# Editing a nanobody against a MoaF-like protein

The target is a MoaF-like domain-containing protein from Pseudomonadota bacteria, possibly one domain of a longer chain. The site combines strands rich in aromatic and other nonpolar side chains with neighbouring loops.

Target sequence: MNTNSTPQKPLFAGRSFRVDYDGLSAHNIYSEDGESIHYAIVAGPYAGATGEARCAWQEISEGVYAISWQEADGATVVHVDDFVRGRSMAFFTAADKAFYRMQGPLTALADPSATQR

Starting nanobody: QVQLQESGGGLVQPGGSLRLSCAASGFTFSDSIMNWVRQAPGEGREWVSSINPGGDGTYYADSVKGRFTIARDNVKNTLYLLMDSLKSDDTAVYYCARPHKSGYDPGFSGLSWGQGTQVTVSS

Backbone model:
């Protein structure tokens, strides 16, 4: 697919966010161009795990984005993130085909390059 | 073959303490995140705590913060859960678990499990 030419940055580019779903919380750190994510799992069965992936996005309405990536093992993650209202829905399909629908608060994190811990 | 064997469970009164152990073999223990997960009667599984390979990063569910301490001994390949200020809501089978994949995964399907040890908090 030929979708790599957008000049516009998404509003999440260069920013970090916490998502709090039932059973999983994560810190999602987006690159300056919004085309990669680094995440840290901070609650749930994989707490302590980190990961990095190229992500794709589409703004589906004002301040609401579909953001997706694939894990190295083939699992898929799709977020529908409402950055205006601070809510996230997530759809995760594990490599073994287990399927999870999650939702919860989406909160902007302080700039991690400041005097952050 | 990954093997995890929990021990140290038992019956304890509210406010009491227990120390759970998990003997691990069949993988490089010192390279792995390790978890405690519990399941109360009639309930789904609940993540309790995780610890980084080096032991310097620890994570706790809100329901146990300040009361439980996860620890590991990478020489003895043993995972621990020190439980203080126990409440009746802590009654569950406690499982030692090891993730064998990474990912943005809320589920338990990518974990190897022990057989579990029963903790009962009752007055």
């Amino acid at each position: 697919m030929n979708t790599n030419s957008t000049p516009q940055k998404p509003l999440f580019a260069g920013r970090s966010f916490r998502v709090d779903y039932d059973g999983l919380s994560a810190h999602n750190i987006y690159s300056e161009d919004g085309e990669s994510i680094h995440y840290a799992i901070v609650a749930g069965p994989y707490a302590g795990a980190t990961g990095e992936a190229r992500c794709a996005w589409q703004e589906i309405s004002e301040g609401v984005y579909a953001i997706s990536w694939q894990e190295a093992d083939g699992a898929t993650v799709v977020h529908v993130d409402d950055f205006v209202r601070g809510r996230s829905m997530a759809f995760f399909t594990a490599a073994d085909k287990a399927f999870y629908r999650m939702q919860g608060p989406l909160t902007a994190l302080a700039d991690p390059s400041a005097t952050q811990r | 073959q990954v093997q995890l064997q929990e021990s140290g469970g038992g019956l304890v009164q509210p406010g009491g303490s227990l120390r759970l152990s998990c003997a691990a073999s069949g993988f490089t223990f010192s390279d792995s995140i390790m978890n405690w997960v519990r399941q109360a009667p009639g309930e789904g599984r609940e993540w309790v705590s995780s610890i980084n390979p080096g032991g310097d990063g620890t994570y706790y569910a809100d329901s146990v913060k300040g009361r439980f301490t996860i620890a590991r001994d990478n020489v003895k390949n043993t995972l621990y859960l020190l439980m203080d200020s126990l409440k009746s809501d802590d009654t569950a089978v406690y499982y030692c678990a090891r993730p064998h994949k990474s990912g943005y995964d809320p589920g338990f399907s990518g974990l190897s499990w022990g057989q579990g040890t029963q903790v009962t908090v009752s007055s």

Numbering runs sequentially along each chain and follows no antibody scheme. At the start, the binder's first two binding loops, CDR1 and CDR2, join its framework Trp47 along the target stretch from Val42 to Ala49. Its third loop, CDR3, surrounds target Tyr46 and reaches across the strands.

All structures here are predicted, and every outcome comes from comparing computed interfaces, with nothing measured. Each trial edits the parent, meaning the best design so far.

1. What happens on changing glycine 107 to phenylalanine in CDR3? The edit is expected to hurt. Glycine only grazes target Pro45, Tyr46 and Tyr100, whereas the new ring rests against Tyr100. Other contacts form, but binder Tyr104 loses its packing with target Leu24 and Asn28, suggesting that bulk here disturbs the loop.

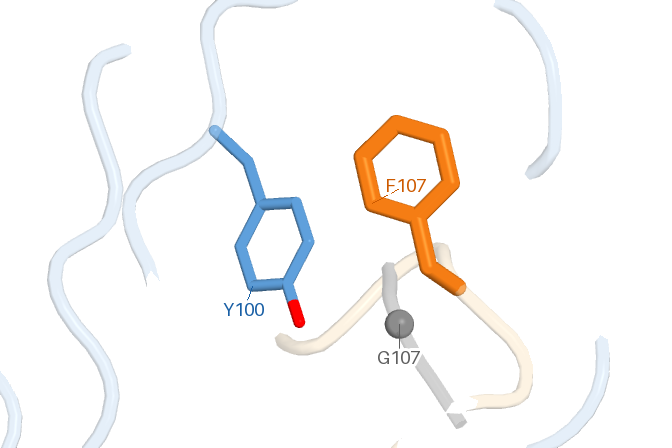
Glycine 107 to phenylalanine beside target Tyr100, with the old residue in gray, the new side chain in orange and the target in blue. Only one of the repeated predictions is pictured each time, with dashes for its possible hydrogen bonds; a bond that most other predictions lack is treated as absent in the text.

2. How does tyrosine 59 to serine fare in CDR2? It is expected to reduce affinity sharply. The tyrosine lies across target Val42, Ala47 and Gly48, and with serine the binder can no longer be placed reliably. A broad ring probably covers this patch of small residues in a way serine cannot.

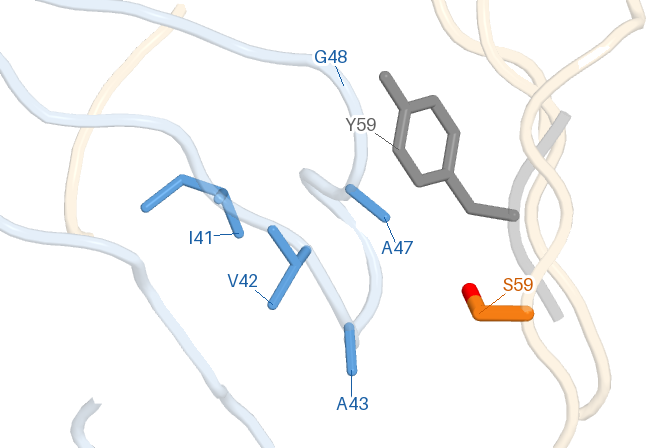
Tyrosine 59 to serine, with target Val42, Ala47 and Gly48.

3. What does aspartate 105 to tyrosine do in CDR3? This edit is expected to enhance affinity, and it is carried forward. Aspartate meets target Tyr46 and Phe92, while tyrosine keeps both and adds Ala94 and Tyr100. A ring likely suits these aromatic surroundings better than a charge does. Among other rearrangements, binder Lys101 trades its contact with target Tyr46 for a salt bridge to target Asp96.

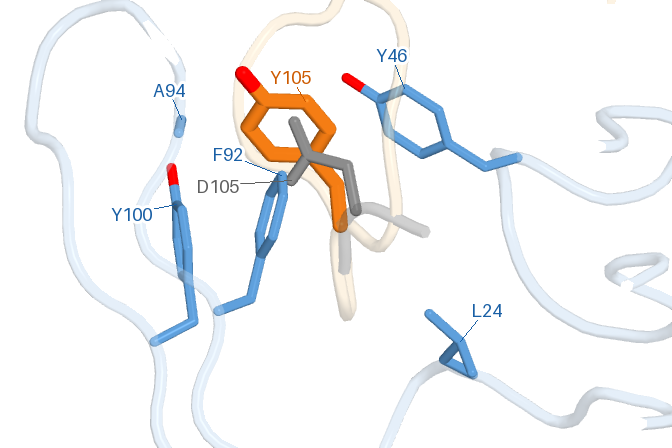
Aspartate 105 to tyrosine among target Tyr46, Phe92, Ala94 and Tyr100.

4. What about serine 50 to aspartate in CDR2? The change is expected to hurt badly. Serine sits against target Ala47, but aspartate meets target His38 and Thr50 in a repositioned complex, hydrogen bonding to the histidine. Binder Ile33 and Asn35 also switch partners. The original snug, nonpolar spot may have no place for a charge.

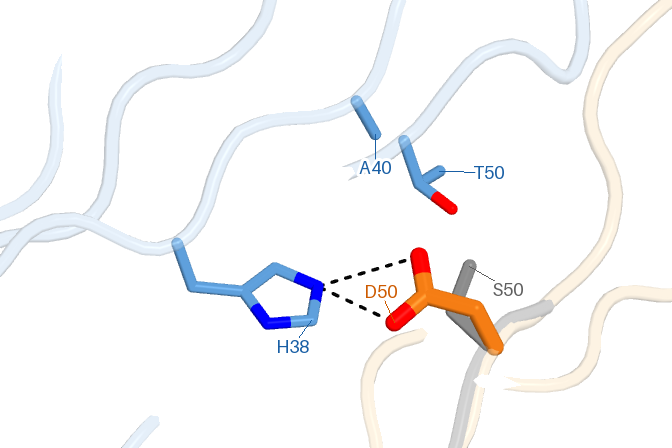
Serine 50 to aspartate near target His38 and Thr50, with the old binder overlaid on the new pose.

5. How does the design respond to serine 102 to threonine in CDR3? Predicted affinity is essentially unchanged, so the parent stays. Serine brushes target Asp73, whereas threonine, with its extra methyl group, leans on target Ala49. That contact apparently adds little.

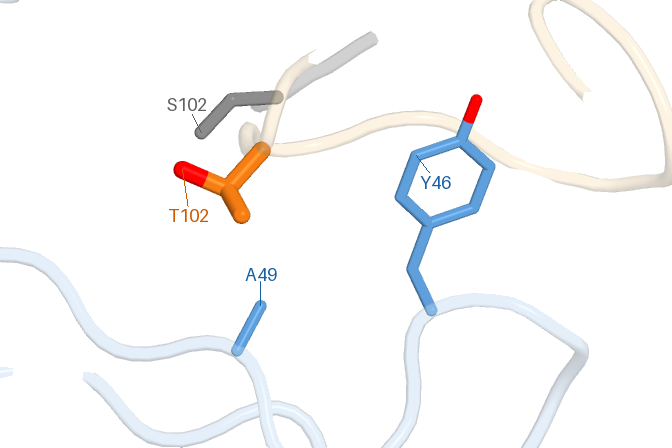
Serine 102 to threonine, with target Tyr46 and Ala49.

6. What comes of serine 109 to aspartate in CDR3? It is expected to help, and it joins the parent. Like serine, aspartate makes a backbone hydrogen bond to target Tyr46 and touches target Tyr100, but it also hydrogen bonds to Tyr100. A carboxylate is a good acceptor for a tyrosine hydroxyl, which plausibly explains the gain.

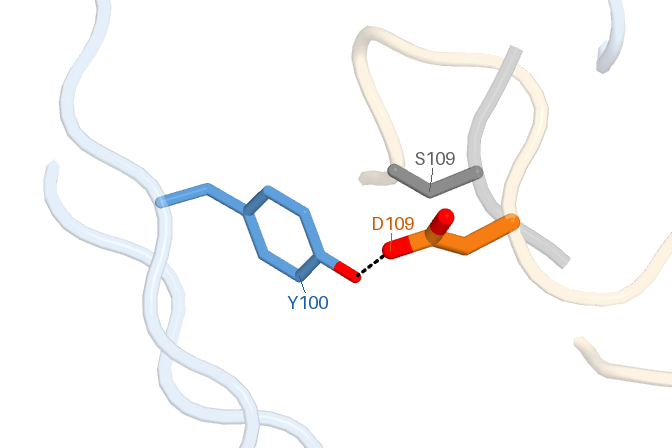
Serine 109 to aspartate beside target Tyr100.

7. What is the effect of proline 106 to glycine in CDR3? This is expected to reduce affinity greatly. Proline nestles against target Tyr100 and Met102, while glycine makes only glancing contacts. Binder Tyr104 also loses target Leu24, binder Tyr105 loses target Ala94, and binder Asp109 loses its backbone bond to target Tyr46. Proline's rigidity may hold these neighbours in place.

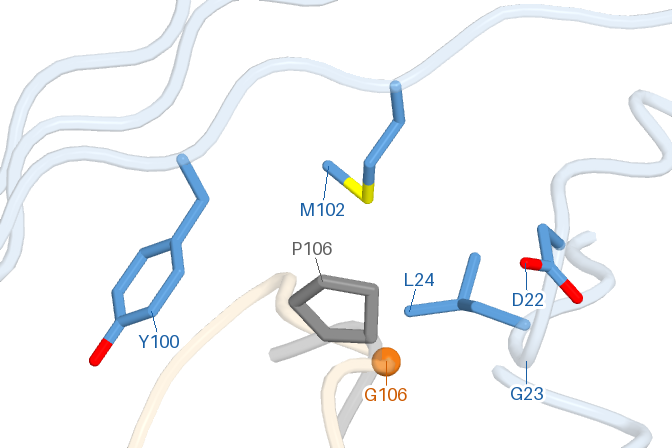
Proline 106 to glycine, with target Leu24, Tyr100 and Met102.

8. What if proline 106 to isoleucine is paired with aspartate 109 to serine? Together they are expected to hurt severely. Isoleucine keeps target Tyr100 but loses Met102, and serine gives up the hydrogen bonds to target Tyr46 and Tyr100. The serine undoes an earlier gain, though this comparison cannot divide the cost between the edits.

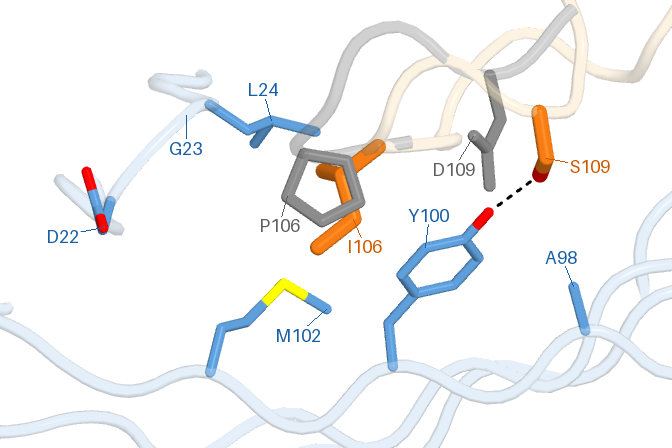
Proline 106 to isoleucine and aspartate 109 to serine, with target Leu24, Tyr100 and Met102.

9. And proline 106 to phenylalanine? The edit is expected to reduce affinity. Phenylalanine retains target Tyr100 and Met102 and adds Leu24, but binder Tyr104 loses target Leu24 and Tyr39. The larger ring seems to gain contact at a neighbour's expense, and it lacks proline's backbone constraint.

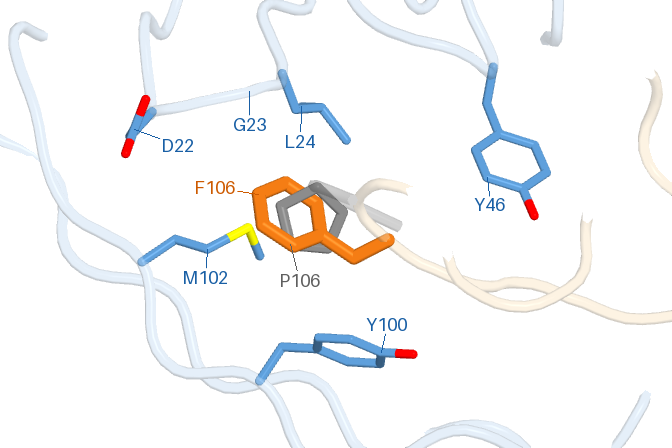
Proline 106 to phenylalanine near target Leu24, Tyr100 and Met102.

10. Where does phenylalanine 108 to asparagine in CDR3 lead? It is expected to hurt a great deal. The parent's ring lies against target Pro45, while the variant has no dependable predicted placement. Aromatic rings pair well with proline, and a small polar amide is probably a poor substitute.

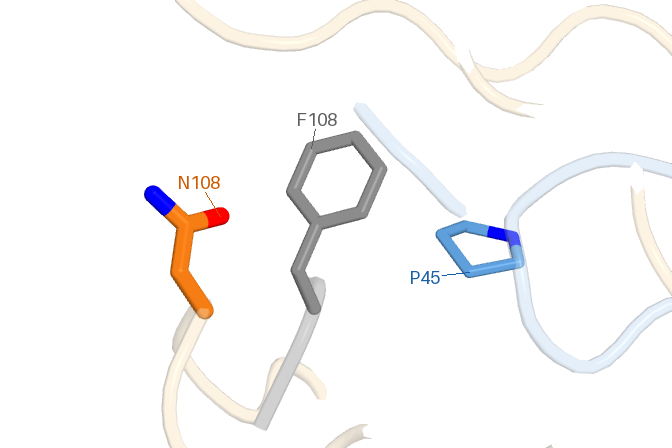
Phenylalanine 108 to asparagine beside target Pro45, with the variant overlaid on the parent's pose.

11. How does tyrosine 104 to leucine play out in CDR3? This swap is expected to reduce affinity. In the current parent, tyrosine touches target Leu24, Tyr39 and Phe92. Leucine keeps Tyr39 but otherwise meets target Ile41 and Tyr46. Although hydrophobic, it appears too short to span the strands as tyrosine does.

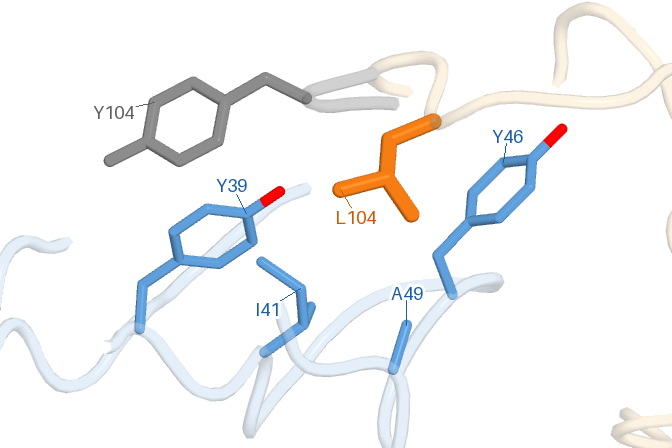
Tyrosine 104 to leucine near target Tyr39, Ile41 and Tyr46, with the old binder overlaid on the new pose.

12. What follows from glycine 107 to tryptophan? It is expected to hurt heavily. Glycine skims target Gly23, Pro45 and Tyr46, whereas tryptophan presses against target Tyr100 and Met102. These contacts do not explain the loss. The loop may need glycine's small size or its unusual backbone freedom.

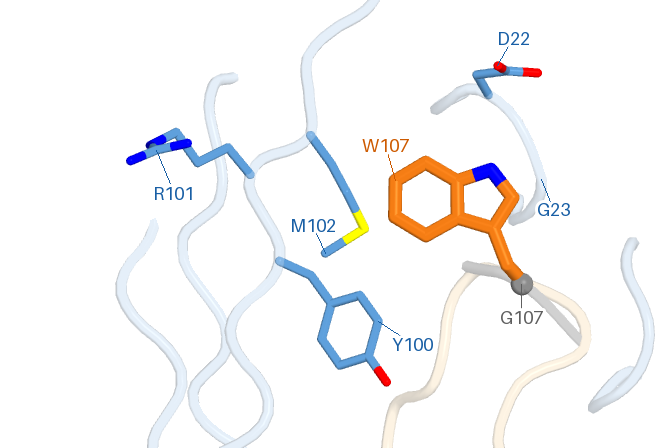
Glycine 107 to tryptophan, with target Tyr100 and Met102.

13. What does tyrosine 59 to glutamine do? The edit is expected to reduce affinity steeply. Of the tyrosine's target partners, Val42, Ala47 and Gly48, glutamine keeps only Ala47. The binder settles differently, gaining contacts with target Asp22 while its Asn35 and Trp47 lose their hydrogen bonds to the target backbone. The ring probably helps set the binder's orientation.

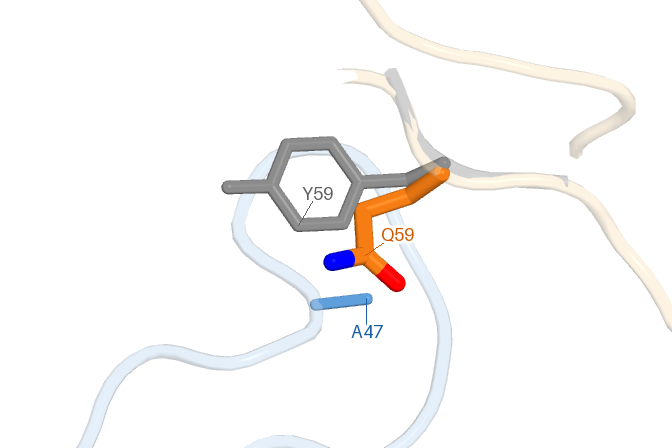
Tyrosine 59 to glutamine beside target Ala47, with the old binder overlaid on the new pose.

14. How do proline 99 to leucine and histidine 100 to aspartate fare together in CDR3? The pair is expected to enhance affinity, and both edits enter the parent. Leucine touches target Tyr46 as proline does, and binder position 100 has no consistent target contact before or after. Elsewhere, binder Lys101 regains target Tyr46 and binder Tyr104 regains target Trp69, while binder Asn35 loses its packing with target Pro45. The loop may sit better, but neither edit can be credited alone.

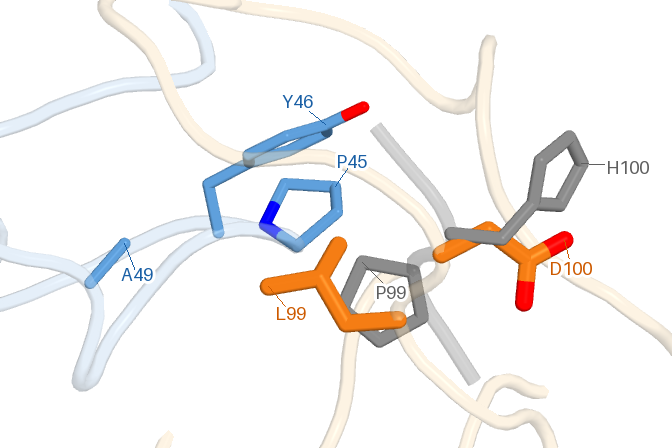
Proline 99 to leucine and histidine 100 to aspartate, with target Pro45, Tyr46 and Ala49.

15. What about tyrosine 59 to isoleucine with tyrosine 104 to asparagine? The combination is expected to hurt greatly. In the parent, Tyr59 covers target Val42, Ala47 and Gly48, while Tyr104 lies among strand residues including target Tyr39, Trp69 and Phe92 and hydrogen bonds to target Asn28 and His79. With both rings gone, the binder's position becomes uncertain. Either edit or both could be responsible.

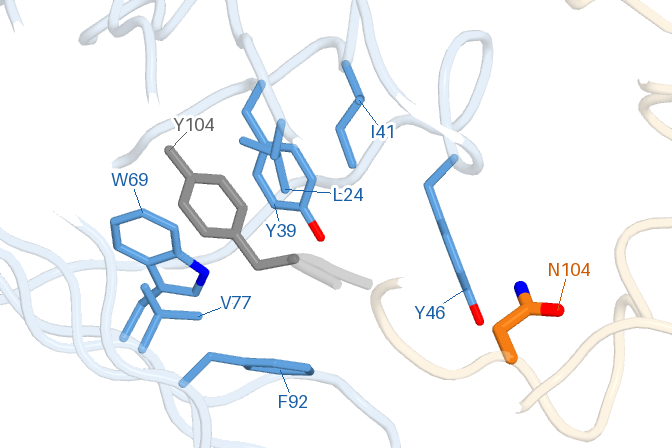
Tyrosine 104 to asparagine among target Leu24, Tyr39, Trp69 and Phe92, with the variant overlaid on the parent's pose.

16. What results from isoleucine 33 to valine in CDR1? It is expected to make little difference, and the parent is kept. Isoleucine touches target Gly48 and Ala49, while the shorter valine reaches only Gly48. Binder Tyr104 picks up target Ala90 as binder Leu111 loses target Pro45, so the small changes may cancel.

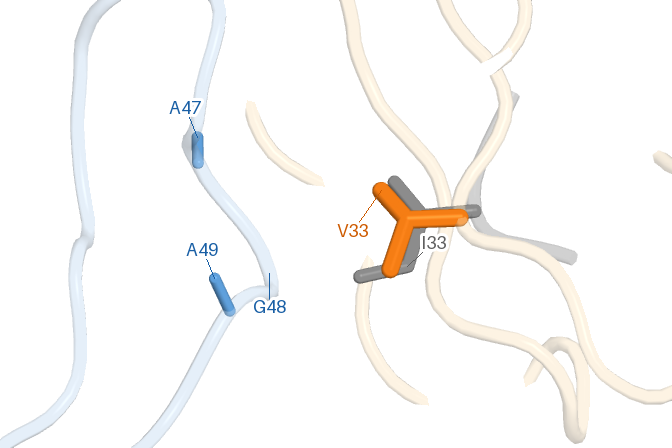
Isoleucine 33 to valine, with target Ala47, Gly48 and Ala49.

The best design comes from trial 14. It carries proline 99 to leucine, histidine 100 to aspartate, aspartate 105 to tyrosine and serine 109 to aspartate. Together these are expected to enhance affinity greatly over the start, and the interface is predicted with confidence.

Final nanobody: QVQLQESGGGLVQPGGSLRLSCAASGFTFSDSIMNWVRQAPGEGREWVSSINPGGDGTYYADSVKGRFTIARDNVKNTLYLLMDSLKSDDTAVYYCARLDKSGYYPGFDGLSWGQGTQVTVSS

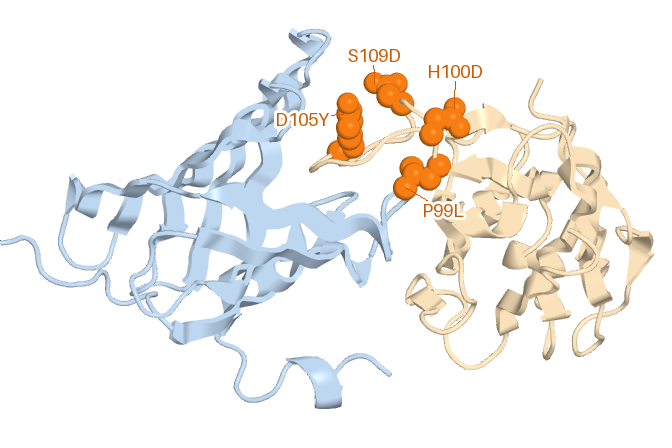
The final complex, with the target in pale blue, the binder in pale orange and side chains that differ from the start as orange spheres.

Against this target, the predictions favor well-placed aromatic rings. Binder Tyr59 covers target Val42, Ala47 and Gly48, and binder Phe108 meets target Pro45. Binder Tyr104 spans the strands, combining nonpolar packing with hydrogen bonds, while binder Tyr105 joins target Tyr46, Phe92 and Tyr100.

Around these rings, the predictions favor proline at binder position 106, glycine at 107 and an aspartate at 109 that can hydrogen bond to target Tyr100. Binder Leu99 and Asp100 are favored as a pair, and positions 33 and 102 tolerate the conservative edits tried. The predictions argue against smaller, nonaromatic side chains at binder positions 59, 104 and 108, a negative charge at 50, replacing the proline at 106, and large rings at 107, even when they make new contacts.